Nanobody mutations against a plasmid stabilization protein

The target is a plasmid stabilization protein from Bacillota, possibly just one domain of it: MKYSVIRTDKFNDQLTDIILYINATFSKKEAIEYLDFLEIQINNLSEFLYIGVVPSYQPIAKQGYRALVCKQNIIFYKVNEEKKEIVLHIIVSSKKNYLYMI

The starting nanobody, numbered sequentially along its chain, is: QVQLVESGGGLVQAGGSLRLSCAASGRTDRINLMGWFRQAPGKERDIVAAILVINDGTYYADSVKGRFTISRDNAKNTVYLQMNSLKPEDTAVYYCNAKVAGPTIGGQYDSWGQGTQVTVSS

Here is the predicted structure of the unmutated complex.
């Protein structure tokens, strides 16, 4: 059974920024390919809910966050089993201090 | 355009072990996830375990956690299922699965192997 995917406004803004950066810095082709890659990873989450890891930073782990590492980016998400939803909260660079972005 | 061939099934006593292998061929560069499903007679095909190609992240059904281990060869074309502490209720046909990138953004299709029988006697 696949869960519904809910994307926060913050997640959408961050994803848009990532894709626009790639388009401006590299190419439209590379931006579309990376978007395709990320969308595939998101679709796998809807079926394999807990395939992301528990974050090492305990305060966010205790809030129920999971982390899916996707090349240069990490998706932080929560599973809502009551509503059968996955909530994508943020997507950030794996090379940045993302603790302040949560 | 992805072909999957399972091997390693058989008959084993309860408490025993088996290792399943699944070799992928064809457009293996398009595979994003590989997994094992199983189907007992008269039942639907159920997920057992999955592994992500990008980061080797794994997923296990609750019924097999701690007993089964999915892994992938560095060659990236073969996935294994190590099955330990087998129980009679693990008896099923085990199917290898691959999720293969399709032409649309985020789109995937499933490819399936022919299945391999695992029988666990009490």
């Amino acid at each position: 059974m696949k869960y519904s995917v809910i994307r926060t406004d913050k997640f959408n803004d961050q994803l848009t920024d990532i894709i626009l950066y790639i388009n401006a810095t590299f190419s439209k082709k590379e931006a579309i390919e990376y978007l395709d890659f990320l969308e595939i990873q998101i679709n796998n989450l809807s079926e394999f809910l807990y395939i992301g890891v528990v974050p090492s930073y305990q305060p966010i782990a205790k809030q129920g966050y999971r982390a899916l590492v996707c090349k240069q980016n990490i998706i932080f998400y929560k599973v809502n089993e009551e509503k059968k939803e996955i909530v994508l909260h943020i997507i950030v660079s794996s090379k940045k201090n993302y603790l302040y972005m949560i | 355009q992805v072909q999957l061939v399972e091997s390693g099934g058989g008959l084993v006593q309860a408490g025993g072990s088996l290792r399943l292998s699944c070799a992928a061929s064809g457009r293996t560069d398009r595979i994003n996830l590989m997994g094992w499903f199983r189907q007992a007679p008269g039942k639907e095909r159920d997920i057992v375990a999955a592994i992500l190609v990008i980061n080797d992240g794994t997923y296990y059904a609750d019924s097999v956690k701690g007993r089964f281990t999915i892994s992938r060869d560095n060659a990236k074309n073969t996935v294994y299922l190590q099955m330990n502490s087998l129980k009679p209720e693990d008896t099923a046909v085990y199917y290898c699965n691959a999720k293969v990138a399709g032409p649309t953004i985020g789109g995937q299709y499933d490819s399936w192997g022919q299945g391999t029988q695992v029988t666990v006697s009490s």

All structures and binding effects here are predicted rather than measured, and they could be wrong.

The first trial combines G57A, I105F and Q108N, and the complex is predicted to form more readily. In CDR3, F105 keeps the isoleucine's contacts with target L35 and D36, trades E39 for I32, and hydrogen-bonds to D36 through its backbone. N108 gives up target I40 but bonds to N43 as well as N44, while binder G106 loses its backbone bonds. In CDR2, A57 only grazes target I51, as glycine did. The credit cannot be divided, and all three mutations enter the baseline.

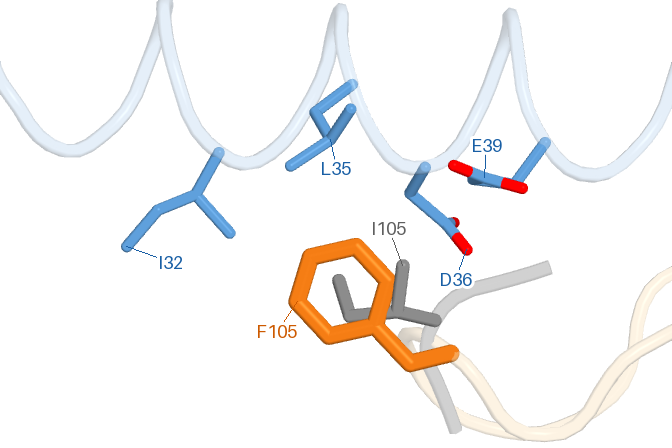
I105F beside target I32, L35, D36 and E39, with the old side chain gray, the new one orange and the target's residues blue. In every panel, a dashed line is a polar contact in that particular model; the text counts only contacts that most of the models share.

Given L33F in CDR1, the binder is expected to bind much worse. The leucine rests against target N44 and F48, whereas the variant cannot be placed reliably on the target. A rigid ring may be too bulky for this spot.

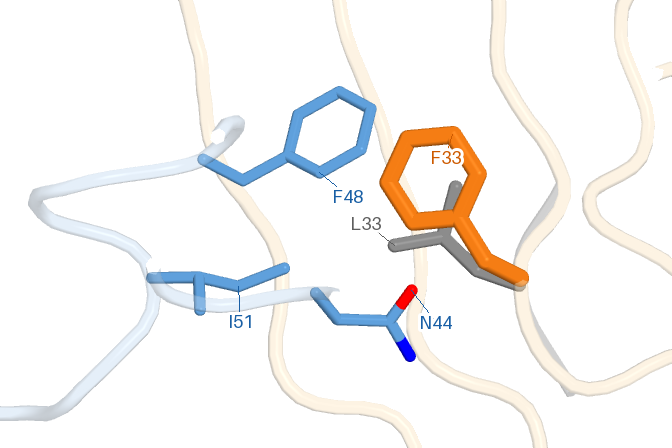
L33F overlaid on the baseline pose, with target N44, F48 and I51.

Y59D, in CDR2, is predicted to enhance affinity. Aspartate keeps the tyrosine's contacts with target Y50 and I51 and adds a hydrogen bond to the Y50 backbone. A carboxylate is a good partner for an exposed loop amide, which plausibly explains the gain. D59 joins the baseline.

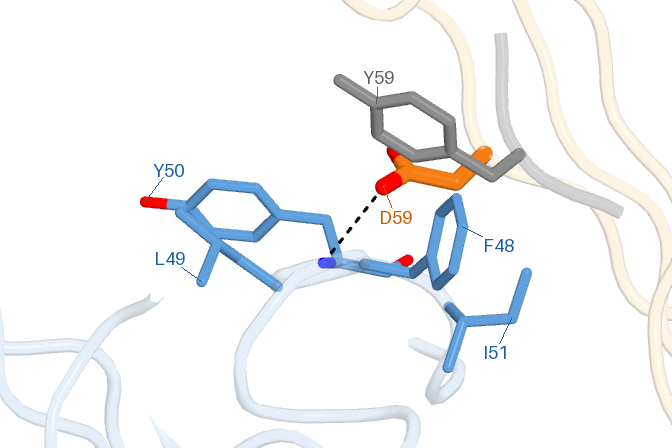
Y59D with target F48, L49, Y50 and I51.

The variant with I54Y, A57L and N108G is predicted to bind far worse, and it yields no dependable pose. In the baseline, I54 and A57 merely brush target K71 and I51, while N108 bonds to target N43 and N44. Glycine cannot supply those side-chain bonds, but the larger CDR2 residues could equally be responsible.

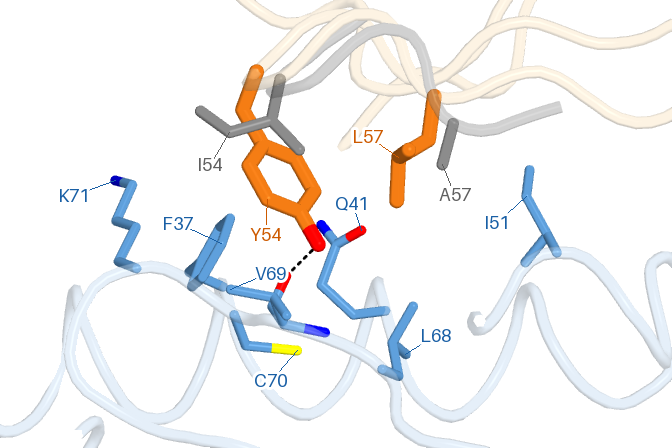
I54Y and A57L with target F37, Q41, I51 and L68 through K71.

With L52R, T58R and T104A, the complex is expected to form much less readily, and again its geometry is uncertain. L52 normally lies against target I51, T58 skims Y50 and I51, and T104 in CDR3 meets D36. Long, charged arginines beside a hydrophobic loop are a plausible problem, though no mutation is tested alone.

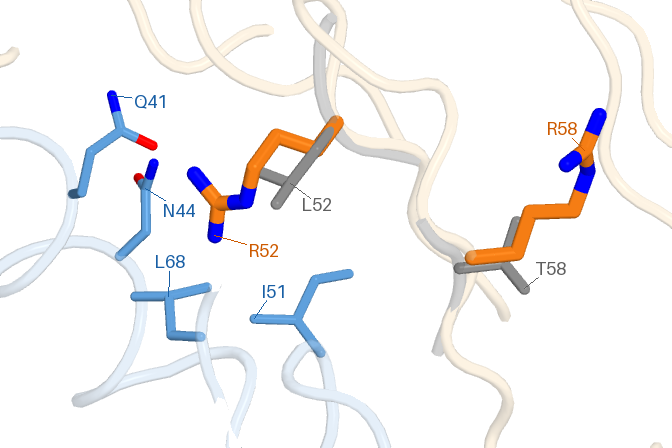
L52R and T58R overlaid on the baseline pose, with target Q41, N44, I51 and L68.

Given I54F, A57S and N108Q, the binder is predicted to bind better. Where isoleucine hardly reached target K71, F54 settles against target F37, Q41 and C70, bridging a helix and a strand. S57 stays at the fringe of target I51. The restored Q108 regains target I40 and keeps the N44 bond, and binder G106 recovers its backbone bonds to D36 and N43. The new aromatic packing is an attractive explanation, but it is not isolated. All three are carried forward.

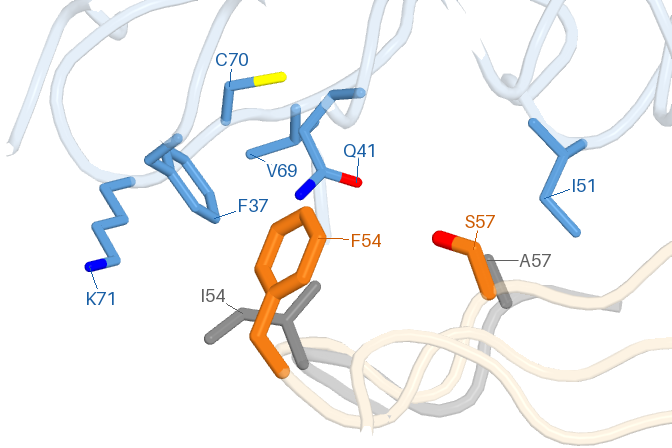
I54F and A57S with target F37, Q41, I51, V69, C70 and K71.

L33V is predicted to reduce affinity. Valine still touches target F48, and binder F105 even picks up target E39, so the contacts do not explain the decline. The shorter side chain may fill the space less snugly.

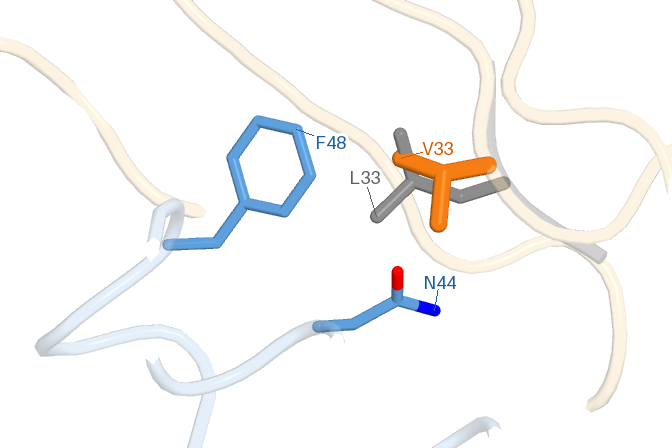
L33V with target N44 and F48.

The variant with N32V, F54S and N55K is modelled as binding much worse. In CDR1, V32 keeps target I40 but cannot make the asparagine's hydrogen bond to Q41. S54 holds none of the ring's contacts, and K55 leans on target V69 without bonding to its backbone. Binder G106 also lets go of target N43. Any of these losses could matter.

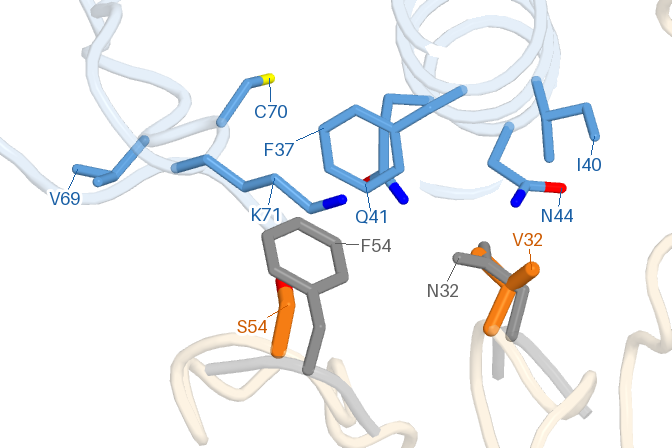
N32V and F54S with target F37, I40, Q41, N44 and V69 through K71.

With L33I, the complex is expected to form less readily. Isoleucine keeps target F48 and adds N44, so lost contacts are not the cause. Like valine it branches next to the backbone, and with phenylalanine also faring badly, the site seems to want leucine's particular shape.

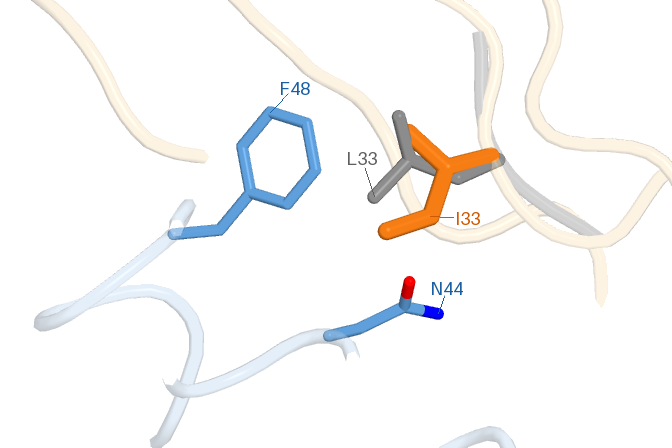
L33I with target N44 and F48.

Given N32D, F105R and G106N, the binder is expected to bind far worse. R105 forms a salt bridge with target D36 but abandons the hydrophobic I32 and L35. N106 loses the glycine's backbone bonds to target D36 and N43, and D32 stays on target I40 without bonding to Q41. Pairing a charge on this acidic helix apparently cannot make up for the combined losses.

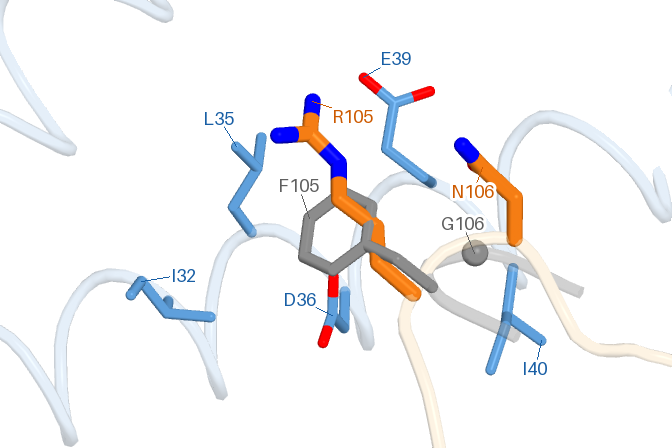
F105R and G106N with target I32, L35, D36, E39 and I40.

Together, S57R, F105S and G107N are predicted to reduce affinity sharply. R57 reaches target V53, and S105 hydrogen-bonds to D36 but is too small to cover I32 and L35. N107 finds no lasting partner, where glycine skimmed target D36 and I40. The bonds from binder N55 and G106 also vanish, suggesting that both CDR2 and CDR3 sit less well.

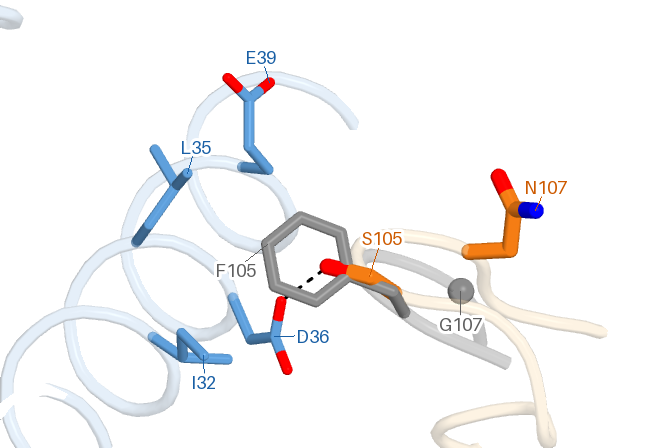
F105S and G107N with target I32, L35, D36 and E39.

The N55L variant is computed to bind much worse. Leucine touches target V69, but it has no polar group to replace the asparagine's hydrogen bond to that backbone. Other contacts shuffle, with binder S57 gaining a bond to target I51 and G106 losing its bond to D36. As a single mutation, this is good evidence that the strand needs a polar partner here.

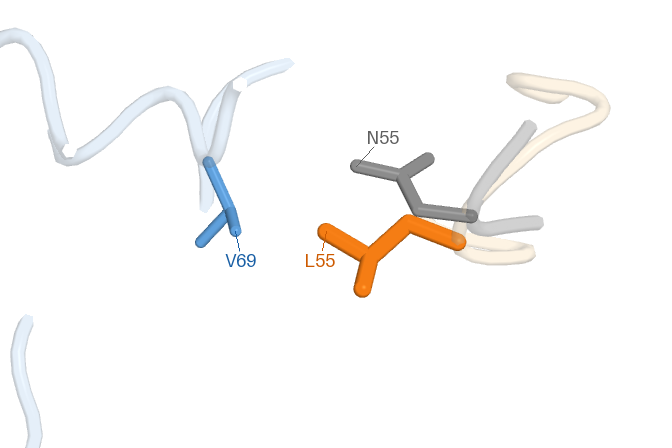
N55L with target V69.

With S57L, F105Y and G107R, the complex is expected to form far less readily. L57 reaches target V53, Y105 keeps I32 and D36 but loses L35, and R107 makes no stable contact. Binder G106 drops its bond to target N43. This echoes the earlier replacement of G107, so the loop may need glycine's flexibility, although neither trial isolates it.

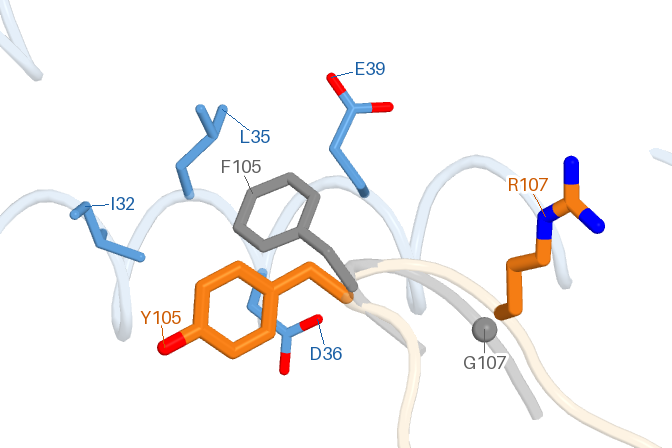
F105Y and G107R with target I32, L35, D36 and E39.

Given N32L, F105H and G106R, the binder is expected to bind much worse. No trustworthy pose emerges, so only the old contacts can guide us. The mutations remove the amide that bonds to target Q41, put a more polar ring by target I32 and L35, and add bulk where the binder's backbone approaches D36 and N43.

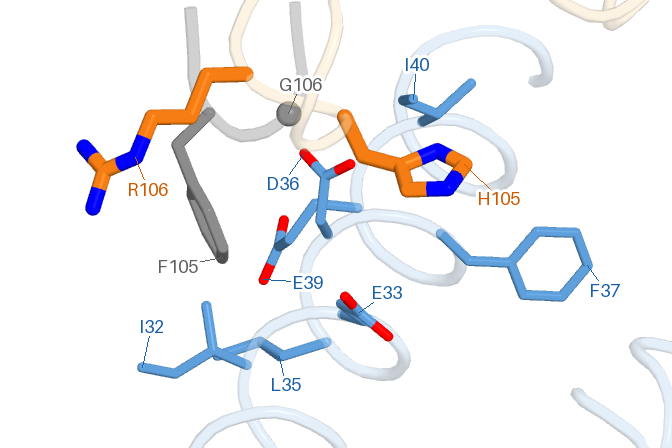
F105H and G106R overlaid on the baseline pose, with target I32, E33, L35, D36, F37, E39 and I40.

F105Y alone is predicted to reduce affinity. Tyrosine touches the same target residues, I32, L35 and D36, and binder F54 gains target V69, so the contacts offer no clear reason. The hydroxyl may be poorly accommodated beside the nonpolar side chains.

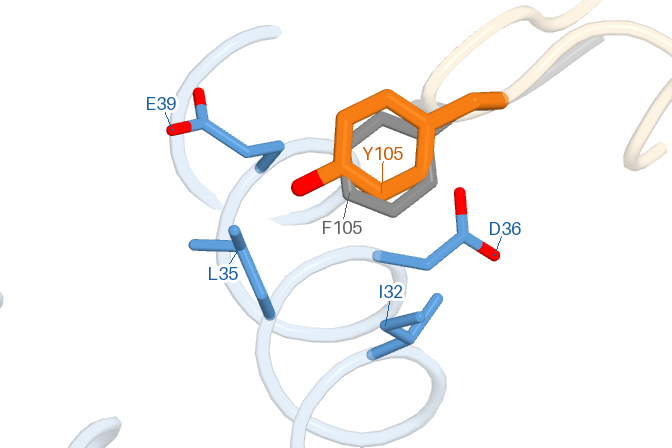
F105Y with target I32, L35, D36 and E39.

The variant with N32S, L33F and F105Y is modelled as binding far worse. F33 spreads across target Q41, N44, F48 and I51, but S32 no longer bonds to Q41 and Y105 loses L35. Binder G106 and Q108 lose target N43 and I40, respectively. L33F and F105Y were each unfavorable alone, and the broader reach of F33 may come at the expense of the surrounding fit.

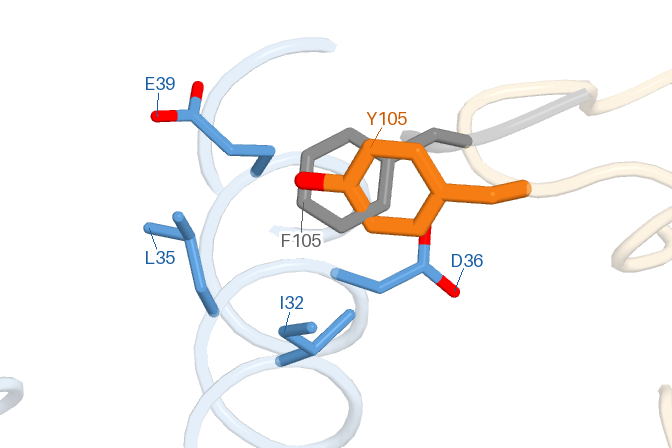
F105Y in the triple variant, with target I32, L35, D36 and E39.

With D59F, the complex is expected to form much less readily. The ring lies against target F48 and I51, but the hydrogen bond to the Y50 backbone is gone, as is the contact between the binder's framework F37 and target F48. Aspartate has now outperformed both tyrosine and phenylalanine, which suggests that backbone bonding matters more here than hydrophobic area.

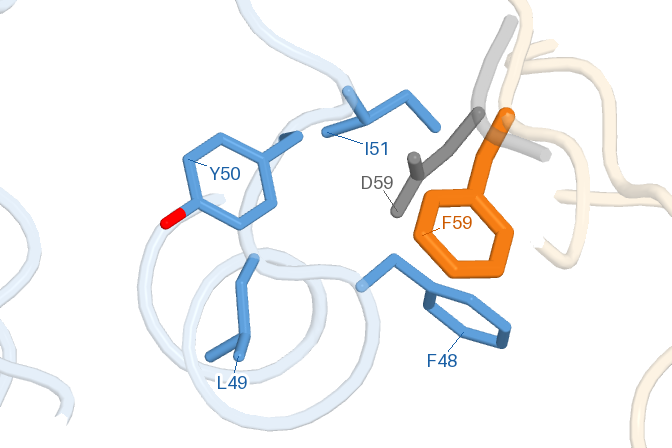
D59F with target F48, L49, Y50 and I51.

Given A101P in CDR3, the binder is expected to bind better. Alanine only grazes target I40, while the proline ring sits against it and may also stiffen the loop. Binder D59 adds a bond to the target L49 backbone, S57 closes on I51, and F105 shifts from I32 to E39. Binder N32 and F54 give up target I40 and C70, so the interface adjusts well beyond the mutation. P101 joins the baseline.

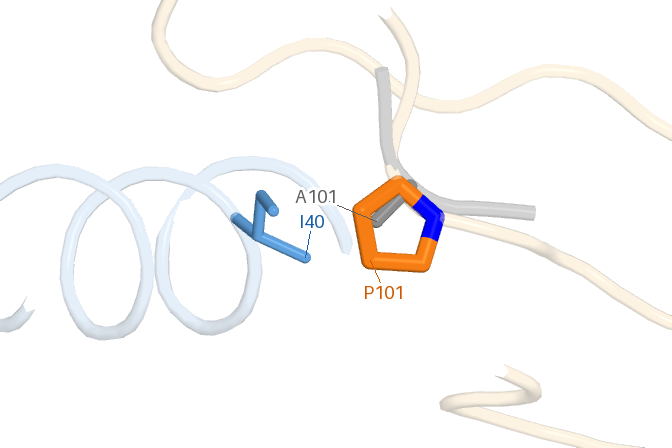
A101P with target I40.

Together, L33Y, T104I and G107E are predicted to reduce affinity greatly. Y33 extends from target F48 to N44 and I51, I104 loses the threonine's faint contact with D36, and E107 skims I40 as glycine did. The contacts explain little. Another ring at binder position 33 is suspect, as is a negative charge near the acidic helix.

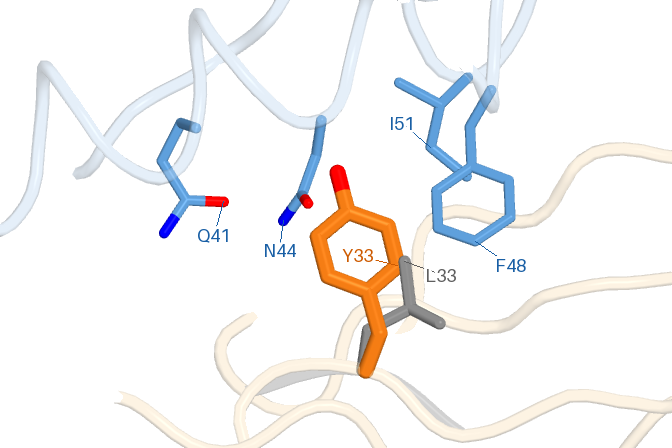
L33Y with target Q41, N44, F48 and I51.

The best design is the baseline established by A101P. It differs from the start by I54F, G57S, Y59D, A101P and I105F, and it is predicted to bind far better, with a confidently modelled interface.

Its sequence is: QVQLVESGGGLVQAGGSLRLSCAASGRTDRINLMGWFRQAPGKERDIVAAILVFNDSTDYADSVKGRFTISRDNAKNTVYLQMNSLKPEDTAVYYCNAKVPGPTFGGQYDSWGQGTQVTVSS

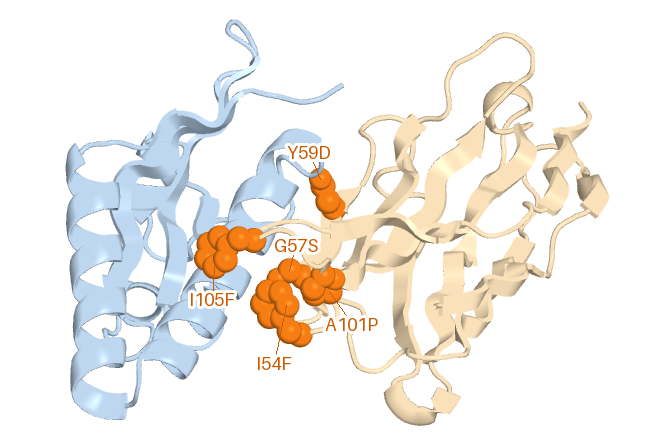
The whole final complex, with the target pale blue, the binder pale orange and the side chains that differ from the start as orange spheres.

The predictions favor a close hydrophobic fit around target F48 and I51. Binder L33, A50 and framework F37 and I47 surround F48, together with K99, which also forms a salt bridge to target E47. Binder L52 and S57 meet I51. Of these, position 33 is the best tested, and leucine beats the smaller, isomeric and aromatic alternatives tried.

Around that core, the predictions favor short polar side chains that bond to the target's backbone: binder D59 for L49 and Y50, and N55 for V69. A hydrophobic replacement at either position carries a large predicted cost.

Along the target helix, they favor proline at binder position 101 against I40, and phenylalanine rather than tyrosine at 105 against L35, D36 and E39. Binder F54 covers target F37 and Q41, while N32 bonds to Q41, Q108 to N44, and the G106 backbone to D36 and N43. Those four binder residues, and the small S57 and G107, look worth keeping, though they were only changed in combinations. The things to avoid are extra bulk at binder position 33, side chains in place of the glycines at 106 and 107, and trading a backbone hydrogen bond for more hydrophobic contact.